# Fitting an antibody to a charged site on a cupin barrel

How can one binder cover a surface that mixes lysines, acidic side chains, exposed backbone and small hydrophobic patches? Every polar group it buries loses water and needs a partner in return, while the nonpolar patches need a close fit. This is the problem an antibody Fv faces on a Cupin 2 conserved barrel domain-containing protein from Actinomycetes.

Target sequence: MDKKSLTAAARQQLKLAASATSGRSSQTLYGGHTHSLRQTLIALTAGQSLAEHETHGEATLQVLTGTLILICGTNEWKGSPGDLLVIPSARHSVKAIDDAVFLLTVAK

Starting Fv: VH: QVQLVQSGAEVKKPGASVKVSCKAFGYTFTDSRMHWVRQAPGQGLEWVGWINANNGETNYAQKFQGRVTMTRDTSISTAYMELSRLRSDDTAVYYCARRLLGINALDIWGQGTMVTVSS VL: DIQMTQSPSSVSASVGDRVTIACRASESVIYALNWYQQRPGKAPQLLIYAADNLHSGVPSRFSGSGSGTDFTLTINSLQPEDFATYYCQQTFGSPHTFGGGTKLEIK

This is the structural model for those sequences.
């Protein structure tokens, strides 16, 4: 049985993002080509963005720390810690307002 | 207890330089950016810049580019701001303020250092 | 530079009043807007970050709202200790500019 502290992992990812030139870091916590489910922890320092992506399947974004905006076309959704955002199937991007960490879950 | 303690007041002549120190207590210094904000007597707040305490990266307001240098010494958890070619309109209280990793805001401020520039 | 305009520049109000202070950005800062309180002779203190998040230890009578270019700080049921100058600050772009301040005087 594997156990991971999302609180500890989020803190670590934020430190990595803060040291990186890009202001971003990520870590896959669960997944791989043999799995239907993938969970990736992503950290962005304030002002940083994830470029537009398309998800092929169902996806959610759980905000663990900080404030972020999920953007799809002309629509924007603010995310705060504890929020779960259901990601639309269309292309989307994420922008951090504070230093933010979120858990991205994708089912193929 | 989390606090920032700044060096004492300075009196300088025009053309001189001043270096203000800011020592951090009670938190992991390298998990922060240290911002510097000044306030001329009777005036509002003016952002000078920040230094990343972890990697030393800096960002300065264009107005101060070429005259300000921010440094830090992680071994003593201390940030520094040096302002050169001082003018009388640089007379202000200079604050250091912590931007801790996580929140894009200045949650702890030093007591301020009065810098007076007069002939 | 993103210019931050506060209004009013000063306001007088009585204990128990509701006070609203406005901050306008010259271009969108989305939610990257903070509010600070500065009591006379003291360093500023953080009240609100990311437009509407109350900082730890700040009384619930303080609230922030807005997005884009227009933001407000509201103080419900004004208390004597709220006599201070209030500043907004945007953190969307460098330089991280402050508003000119609003001095709150209690009648």
């Amino acid at each position: 049985m594997d156990k991971k502290s999302l609180t500890a992992a989020a803190r670590q990812q934020l430190k990595l993002a803060a040291s990186a030139t890009s202001g971003r870091s990520s870590q896959t916590l669960y997944g791989g080509h043999t799995h239907s489910l993938r969970q990736t922890l992503i950290a962005l320092t304030a002002g940083q963005s994830l470029a537009e992506h398309e998800t092929h399947g169902e996806a959610t974004l759980q905000v663990l720390t900080g404030t972020l905006i999920l953007i799809c076309g002309t629509n924007e959704w603010k995310g705060s810690p504890g929020d779960l955002l259901v990601i639309p199937s269309a292309r989307h991007s994420v922008k951090a307002i504070d230093d933010a960490v979120f858990l991205l879950t994708v089912a193929k | 207890q989390v606090q920032l303690v700044q060096s004492g007041a300075e009196v300088k002549k025009p053309g001189a330089s001043v270096k203000v120190s800011c020592k951090a207590f009670g938190y992991t210094f390298t998990d922060s950016r240290m911002h510097w904000v000044r306030q001329a007597p009777g005036q509002g707040l003016e952002w000078v810049g920040w230094i990343n305490a972890n990697n030393g990266e800096t960002n300065y307001a264009q107005k101060f580019q070429g005259r300000v240098t921010m440094t830090r010494d992680t071994s003593i958890s201390t940030a520094y701001m040096e302002l050169s070619r001082l003018r009388s309109d640089d007379t202000a209280v200079y604050y250091c303020a912590r931007r801790l990793l996580g929140i894009n805001a200045l949650d702890i401020w030093g007591q301020g250092t009065m810098v007076t520039v007069s002939s | 530079d993103i210019q931050m305009t506060q209004s009013p520049s000063s306001v007088s109000a009585s204990v128990g009043d509701r006070v609203t202070i406005a901050c306008r950005a010259s271009e969108s800062v989305i939610y990257a807007l903070n509010w600070y309180q500065q009591r006379p002779g003291k360093a500023p203190q953080l009240l609100i970050y990311a437009a509407d998040n109350l900082h730890s230890g700040v009384p619930s009578r303080f609230s922030g709202s807005g997005s884009g270019t227009d933001f407000t700080l509201t103080i419900n049921s004004l208390q004597p200790e709220d006599f201070a100058t209030y500043y907004c600050q945007q953190t969307f772009g460098s330089p991280h500019t402050f508003g000119g301040g609003t001095k709150l005087e209690i009648k």

All structures and binding effects here are computed, not measured, and may be mistaken. Numbering is sequential along each chain, and binder residues are marked VH or VL.

At the start, VH Asp31 and Leu101 meet a target helix carrying Leu14, Lys15 and Ala18. VH Arg99, Gly102 and Asn104 engage the target loop from Ile97 to Asp99, while VL lies across the target's strand residues Ile69, Lys78 and Lys95. Each variant is made from the running best, initially this design.

## CDR-H3 and CDR-L2

Does VH I103K compromise binding relative to the running best? Yes, it is predicted to. VH Ile103 only grazes target Asp98. Lysine might seem a natural partner for that acid, but the variant cannot be placed reliably on the target, and the contacts leave the loss unexplained.

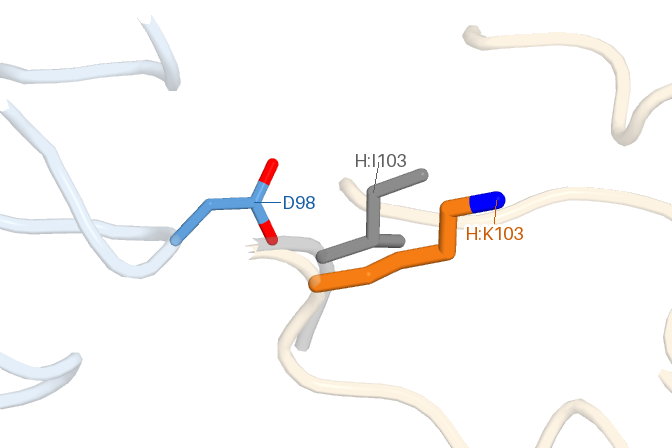
VH I103K near target Asp98, with the old side chain gray, the new one orange and target residues blue. The close-ups each come from a single predicted structure, whose polar contacts are dashed; the discussion ignores those that don't recur across predictions.

What is the verdict on VL N53D? Detrimental, by prediction. VL Asn53 in CDR-L2 hydrogen-bonds to target Thr67. No dependable geometry emerges for the aspartate, but it lacks the amide's donor and adds a charge near target Asp98, either of which could hurt.

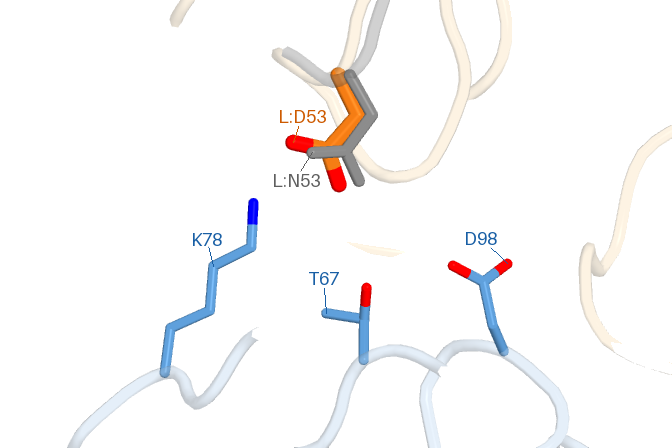
VL N53D with target Thr67, Lys78 and Asp98.

If a variant with VH L101F and VL N53K were built, would it beat the running best? Probably not; it is predicted to fall far short. It replaces both the leucine resting against the target helix and the asparagine bonded to target Thr67. Its binding mode is uncertain, and this pair alone cannot apportion the blame.

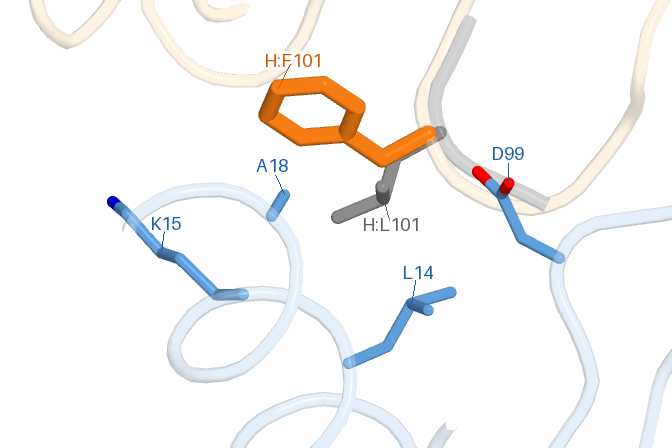
VH L101F with target Leu14, Lys15, Ala18 and Asp99.

Does VH L101F by itself compromise binding? Yes, the predicted loss is large even with VL Asn53 intact. VH Leu101 nestles against target Leu14, Lys15 and Ala18. A larger, rigid ring may not fit there, although the modelled complex is too uncertain to establish a clash.

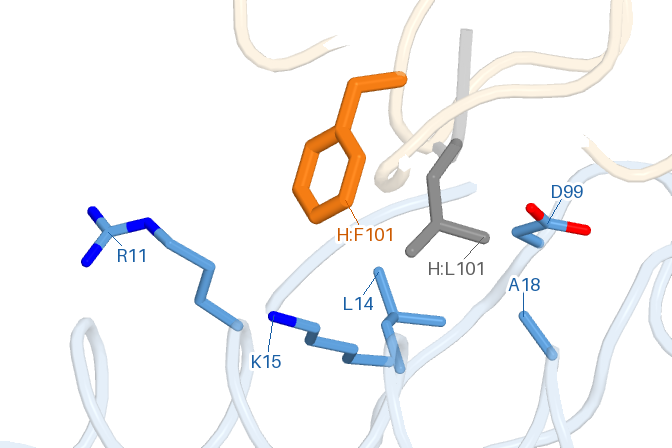
VH L101F with target Arg11, Leu14, Lys15, Ala18 and Asp99.

And the verdict on VL D52E? Beneficial in the calculation, so this variant becomes the running best. Both acids form a salt bridge from CDR-L2 to target Lys78. Glutamate's extra methylene plausibly lets the same charges meet with less strain.

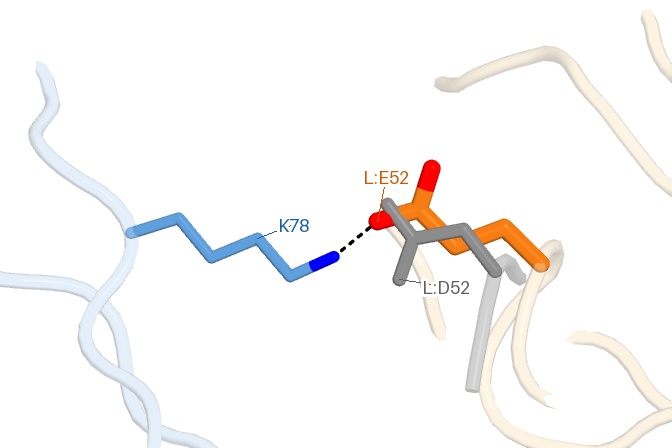
VL D52E beside target Lys78.

## The VH salt bridges

Would a VH D31S variant outbind the running best? Probably not; it is expected to be far weaker. VH Asp31 in CDR-H1 forms a salt bridge with target Lys15. The variant's placement is unresolved, but serine presumably offers that lysine neither a countercharge nor much surface to lean on.

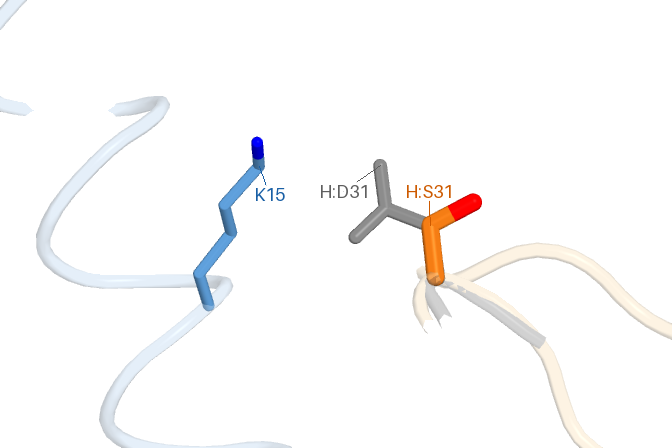
VH D31S, laid onto the earlier design's pose, with target Lys15.

Does VH R99S compromise binding? Yes, severely, according to the prediction. VH Arg99 in CDR-H3 forms a salt bridge with target Asp99. No trustworthy complex emerges with serine, which is neutral and probably too short to reach the carboxylate.

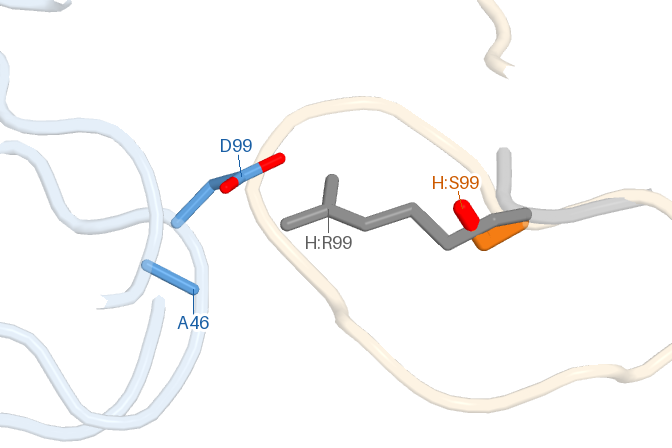
VH R99S, laid onto the earlier design's pose, with target Ala46 and Asp99.

## CDR-H1, CDR-L3 and CDR-L1

What is the verdict on VH R33Y with VL F92W? The pair is predicted to be beneficial, and both mutations carry forward. VH Arg33 has no stable target contact, whereas tyrosine brushes target Thr45. In CDR-L3, VL Phe92 lies against target Lys95, and the broader tryptophan also reaches target Ile97. Wider nonpolar contact and removal of a charge could each help, but their effects are not separated.

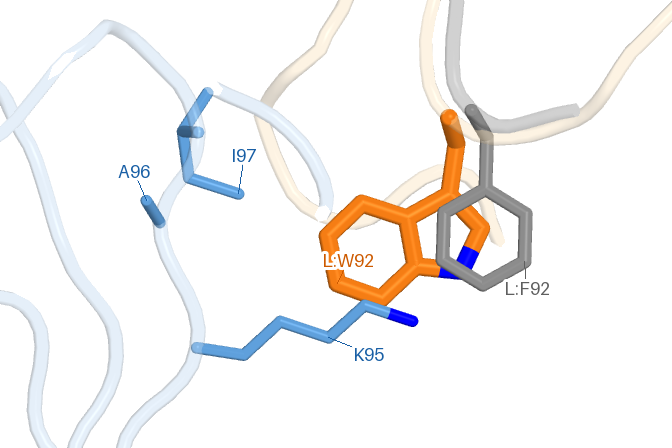
VL F92W with target Lys95, Ala96 and Ile97.

If built, would VL I30S beat the running best? Most likely, yes; predicted binding improves, and the mutation is kept. VL Ile30 in CDR-L1 presses against target Ile69 and Ile97, while serine only skims these and target Glu76. Meanwhile, VL Ala32 gains contact with target Ile97. The smaller side chain may let the loop settle more comfortably, so a residue's own contacts need not tell the whole story.

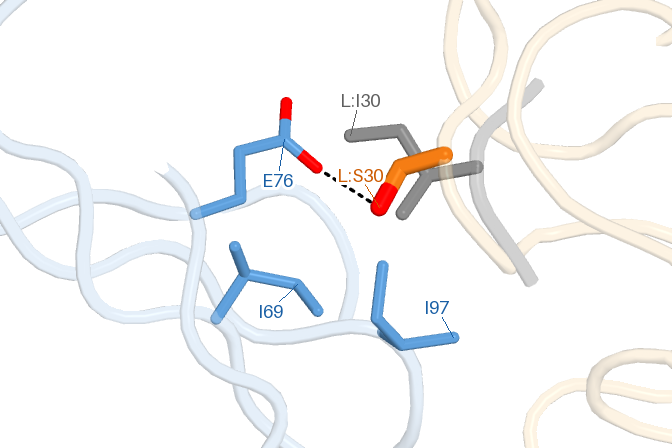
VL I30S with target Ile69, Glu76 and Ile97.

## CDR-H3 and the CDR1 loops

Do VH L100S and VH N104S together compromise binding? Yes, by a wide predicted margin. VH position 100 makes only glancing contact with target Asp99 either way. VH Asn104, however, fits against target Ala46 and Asp98, hydrogen-bonds to the backbone of target Ile97, and bonds to Asp98 through its own backbone.

Serine keeps that last bond and adds another to target Asp98, but gives up the packing and the Ile97 bond. VH Gly102 also loses its backbone-to-backbone bond with target Asp99. This suggests that N104S loosens CDR-H3, though L100S may contribute.

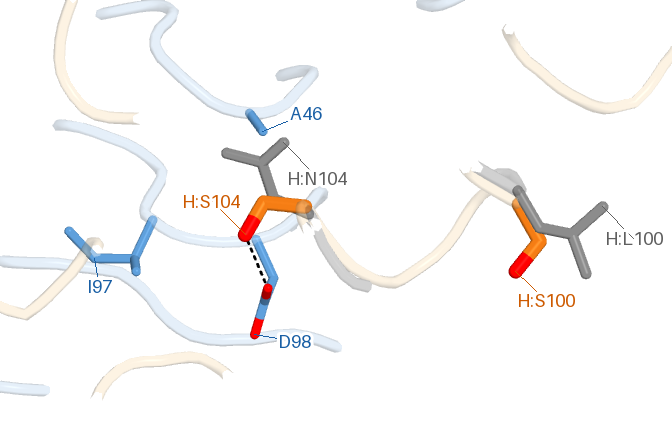
VH N104S and L100S with target Ala46, Ile97 and Asp98.

What is the verdict on VH R99N? Strongly detrimental, as computed. Asparagine can donate hydrogen bonds but lacks the length and charge that arginine brings to target Asp99. The new contacts cannot be assigned with confidence, but polarity alone seems insufficient.

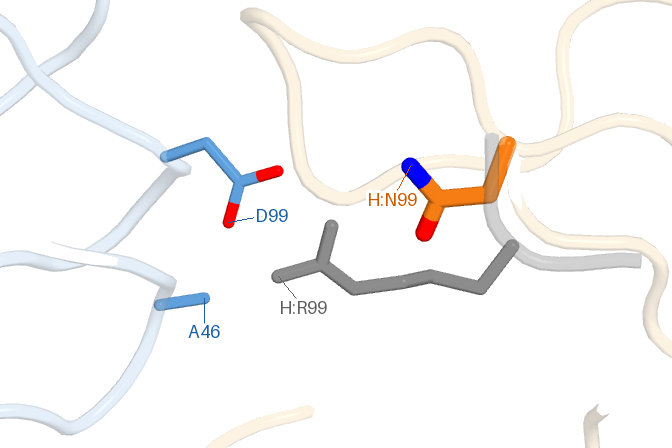
VH R99N with target Ala46 and Asp99.

Would VH D31L with VL S30A beat the running best? Probably not; they are predicted to be about even, and neither mutation is kept. VH Leu31 trades the salt bridge for packing against target Lys15. VL Ala30 sits against target Ile69, replacing serine's light contacts.

Lysine has a hydrocarbon stem as well as a charged tip, so leucine may offer it something that serine at VH position 31 cannot. Alternatively, a gain from one mutation may mask a loss from the other.

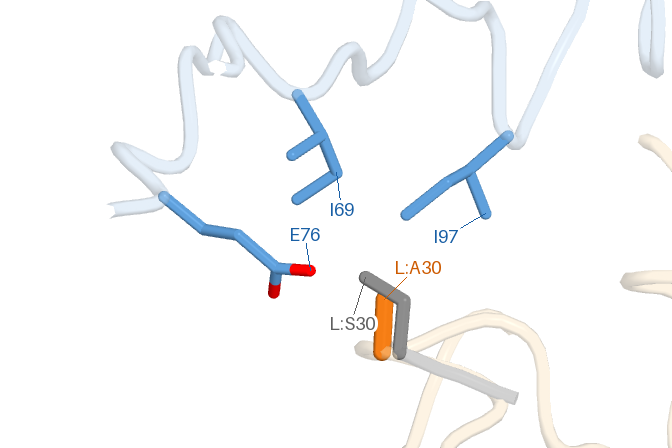
VL S30A with target Ile69, Glu76 and Ile97.

Does VH R99Y compromise binding? Yes, the expected loss is large. Tyrosine is longer than serine or asparagine, yet it too yields no reliable binding mode. All three are neutral, which points to the salt bridge with target Asp99 as arginine's likely contribution.

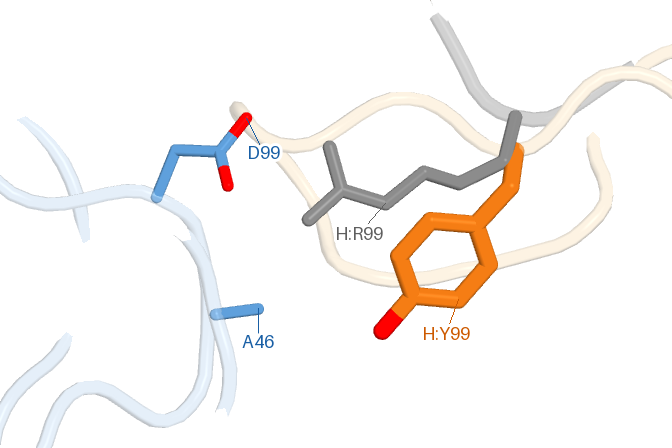
VH R99Y, laid onto the earlier design's pose, with target Ala46 and Asp99.

And the verdict on VH I103H with VL S30Y? Highly detrimental in the prediction. VH Ile103 lightly meets target Asp98, as VL Ser30 does target Ile69, Glu76 and Ile97, and where the replacements sit is unclear. Tyrosine may crowd CDR-L1, or isoleucine may help shape CDR-H3, as would also fit VH I103K. Neither cause is isolated.

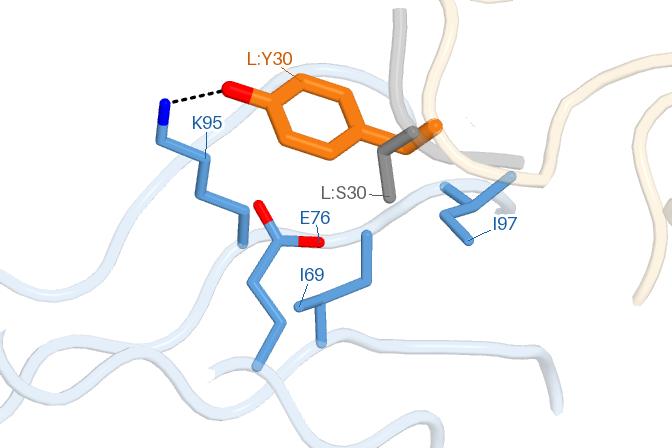
VL S30Y with target Ile69, Glu76, Lys95 and Ile97.

## CDR-H2

Assuming a variant with VH N54I and VH E57Q were built, would it beat the running best? Most likely, yes; it is predicted to bind better and takes its place. VH Asn54 rests against target Ser19, while isoleucine covers target Ala18 as well. VH Glu57 has only faint contact with target Thr21, whereas glutamine hydrogen-bonds to its backbone.

Isoleucine plausibly suits the small side chains at the helix end, and an amide can donate a hydrogen bond where a carboxylate cannot. The credit belongs to the pair.

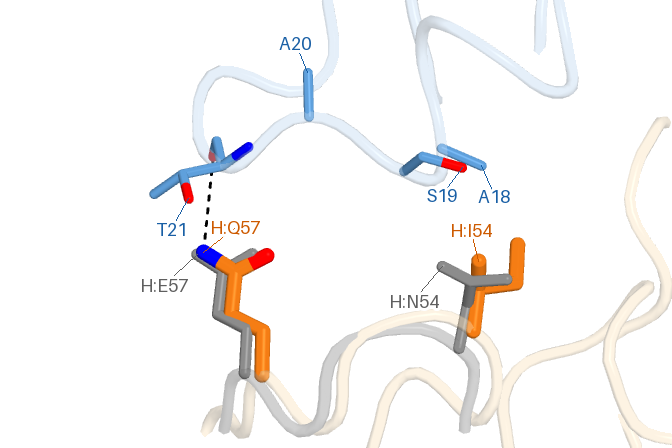
VH N54I and E57Q with target Ala18, Ser19, Ala20 and Thr21.

## The whole interface

The best design overall carries VH R33Y, N54I and E57Q with VL I30S, D52E and F92W. It is predicted to bind far better than the start. Its interface is modelled with confidence and includes a hydrogen bond from VL Ser30 to target Glu76.

Final Fv: VH: QVQLVQSGAEVKKPGASVKVSCKAFGYTFTDSYMHWVRQAPGQGLEWVGWINAINGQTNYAQKFQGRVTMTRDTSISTAYMELSRLRSDDTAVYYCARRLLGINALDIWGQGTMVTVSS VL: DIQMTQSPSSVSASVGDRVTIACRASESVSYALNWYQQRPGKAPQLLIYAAENLHSGVPSRFSGSGSGTDFTLTINSLQPEDFATYYCQQTWGSPHTFGGGTKLEIK

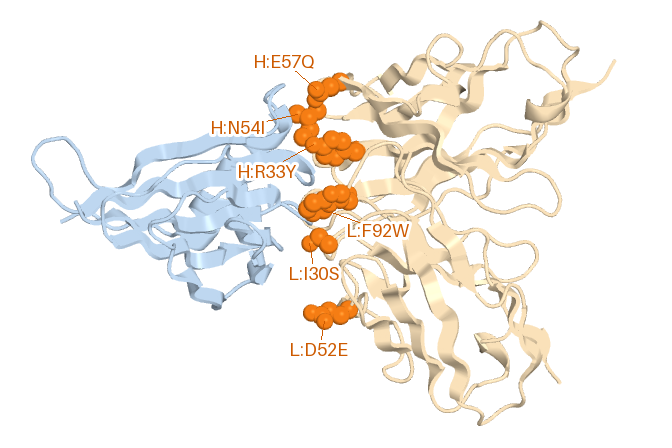
The final complex, with the target pale blue, the binder pale orange and side chains that differ from the start as orange spheres.

What, then, does this target want? At its acidic loop, the predictions favor a long cation, VH Arg99, opposite target Asp99, supported by the backbone bonds of VH Gly102 and the amide of VH Asn104. Along its helix, they favor aliphatic VH Leu101 and a partner for target Lys15 at VH position 31: aspartate, or possibly leucine. At the helix end, they favor nonpolar VH Ile54 together with the amide of VH Gln57.

Over the target's strands, they favor the longer acid VL Glu52 opposite Lys78 and a small residue at VL position 30. VL Tyr31, Ala32 and Trp92 cover the patch around target Ile69 and Ile97, though the tryptophan is assessed only alongside VH Tyr33.

The predictions argue against neutral replacements for VH Arg99, phenylalanine at VH 101, serine at VH 31, lysine at VH 103 and aspartate at VL 53. They also disfavor paired serines at VH 100 and 104, and VH His103 combined with VL Tyr30.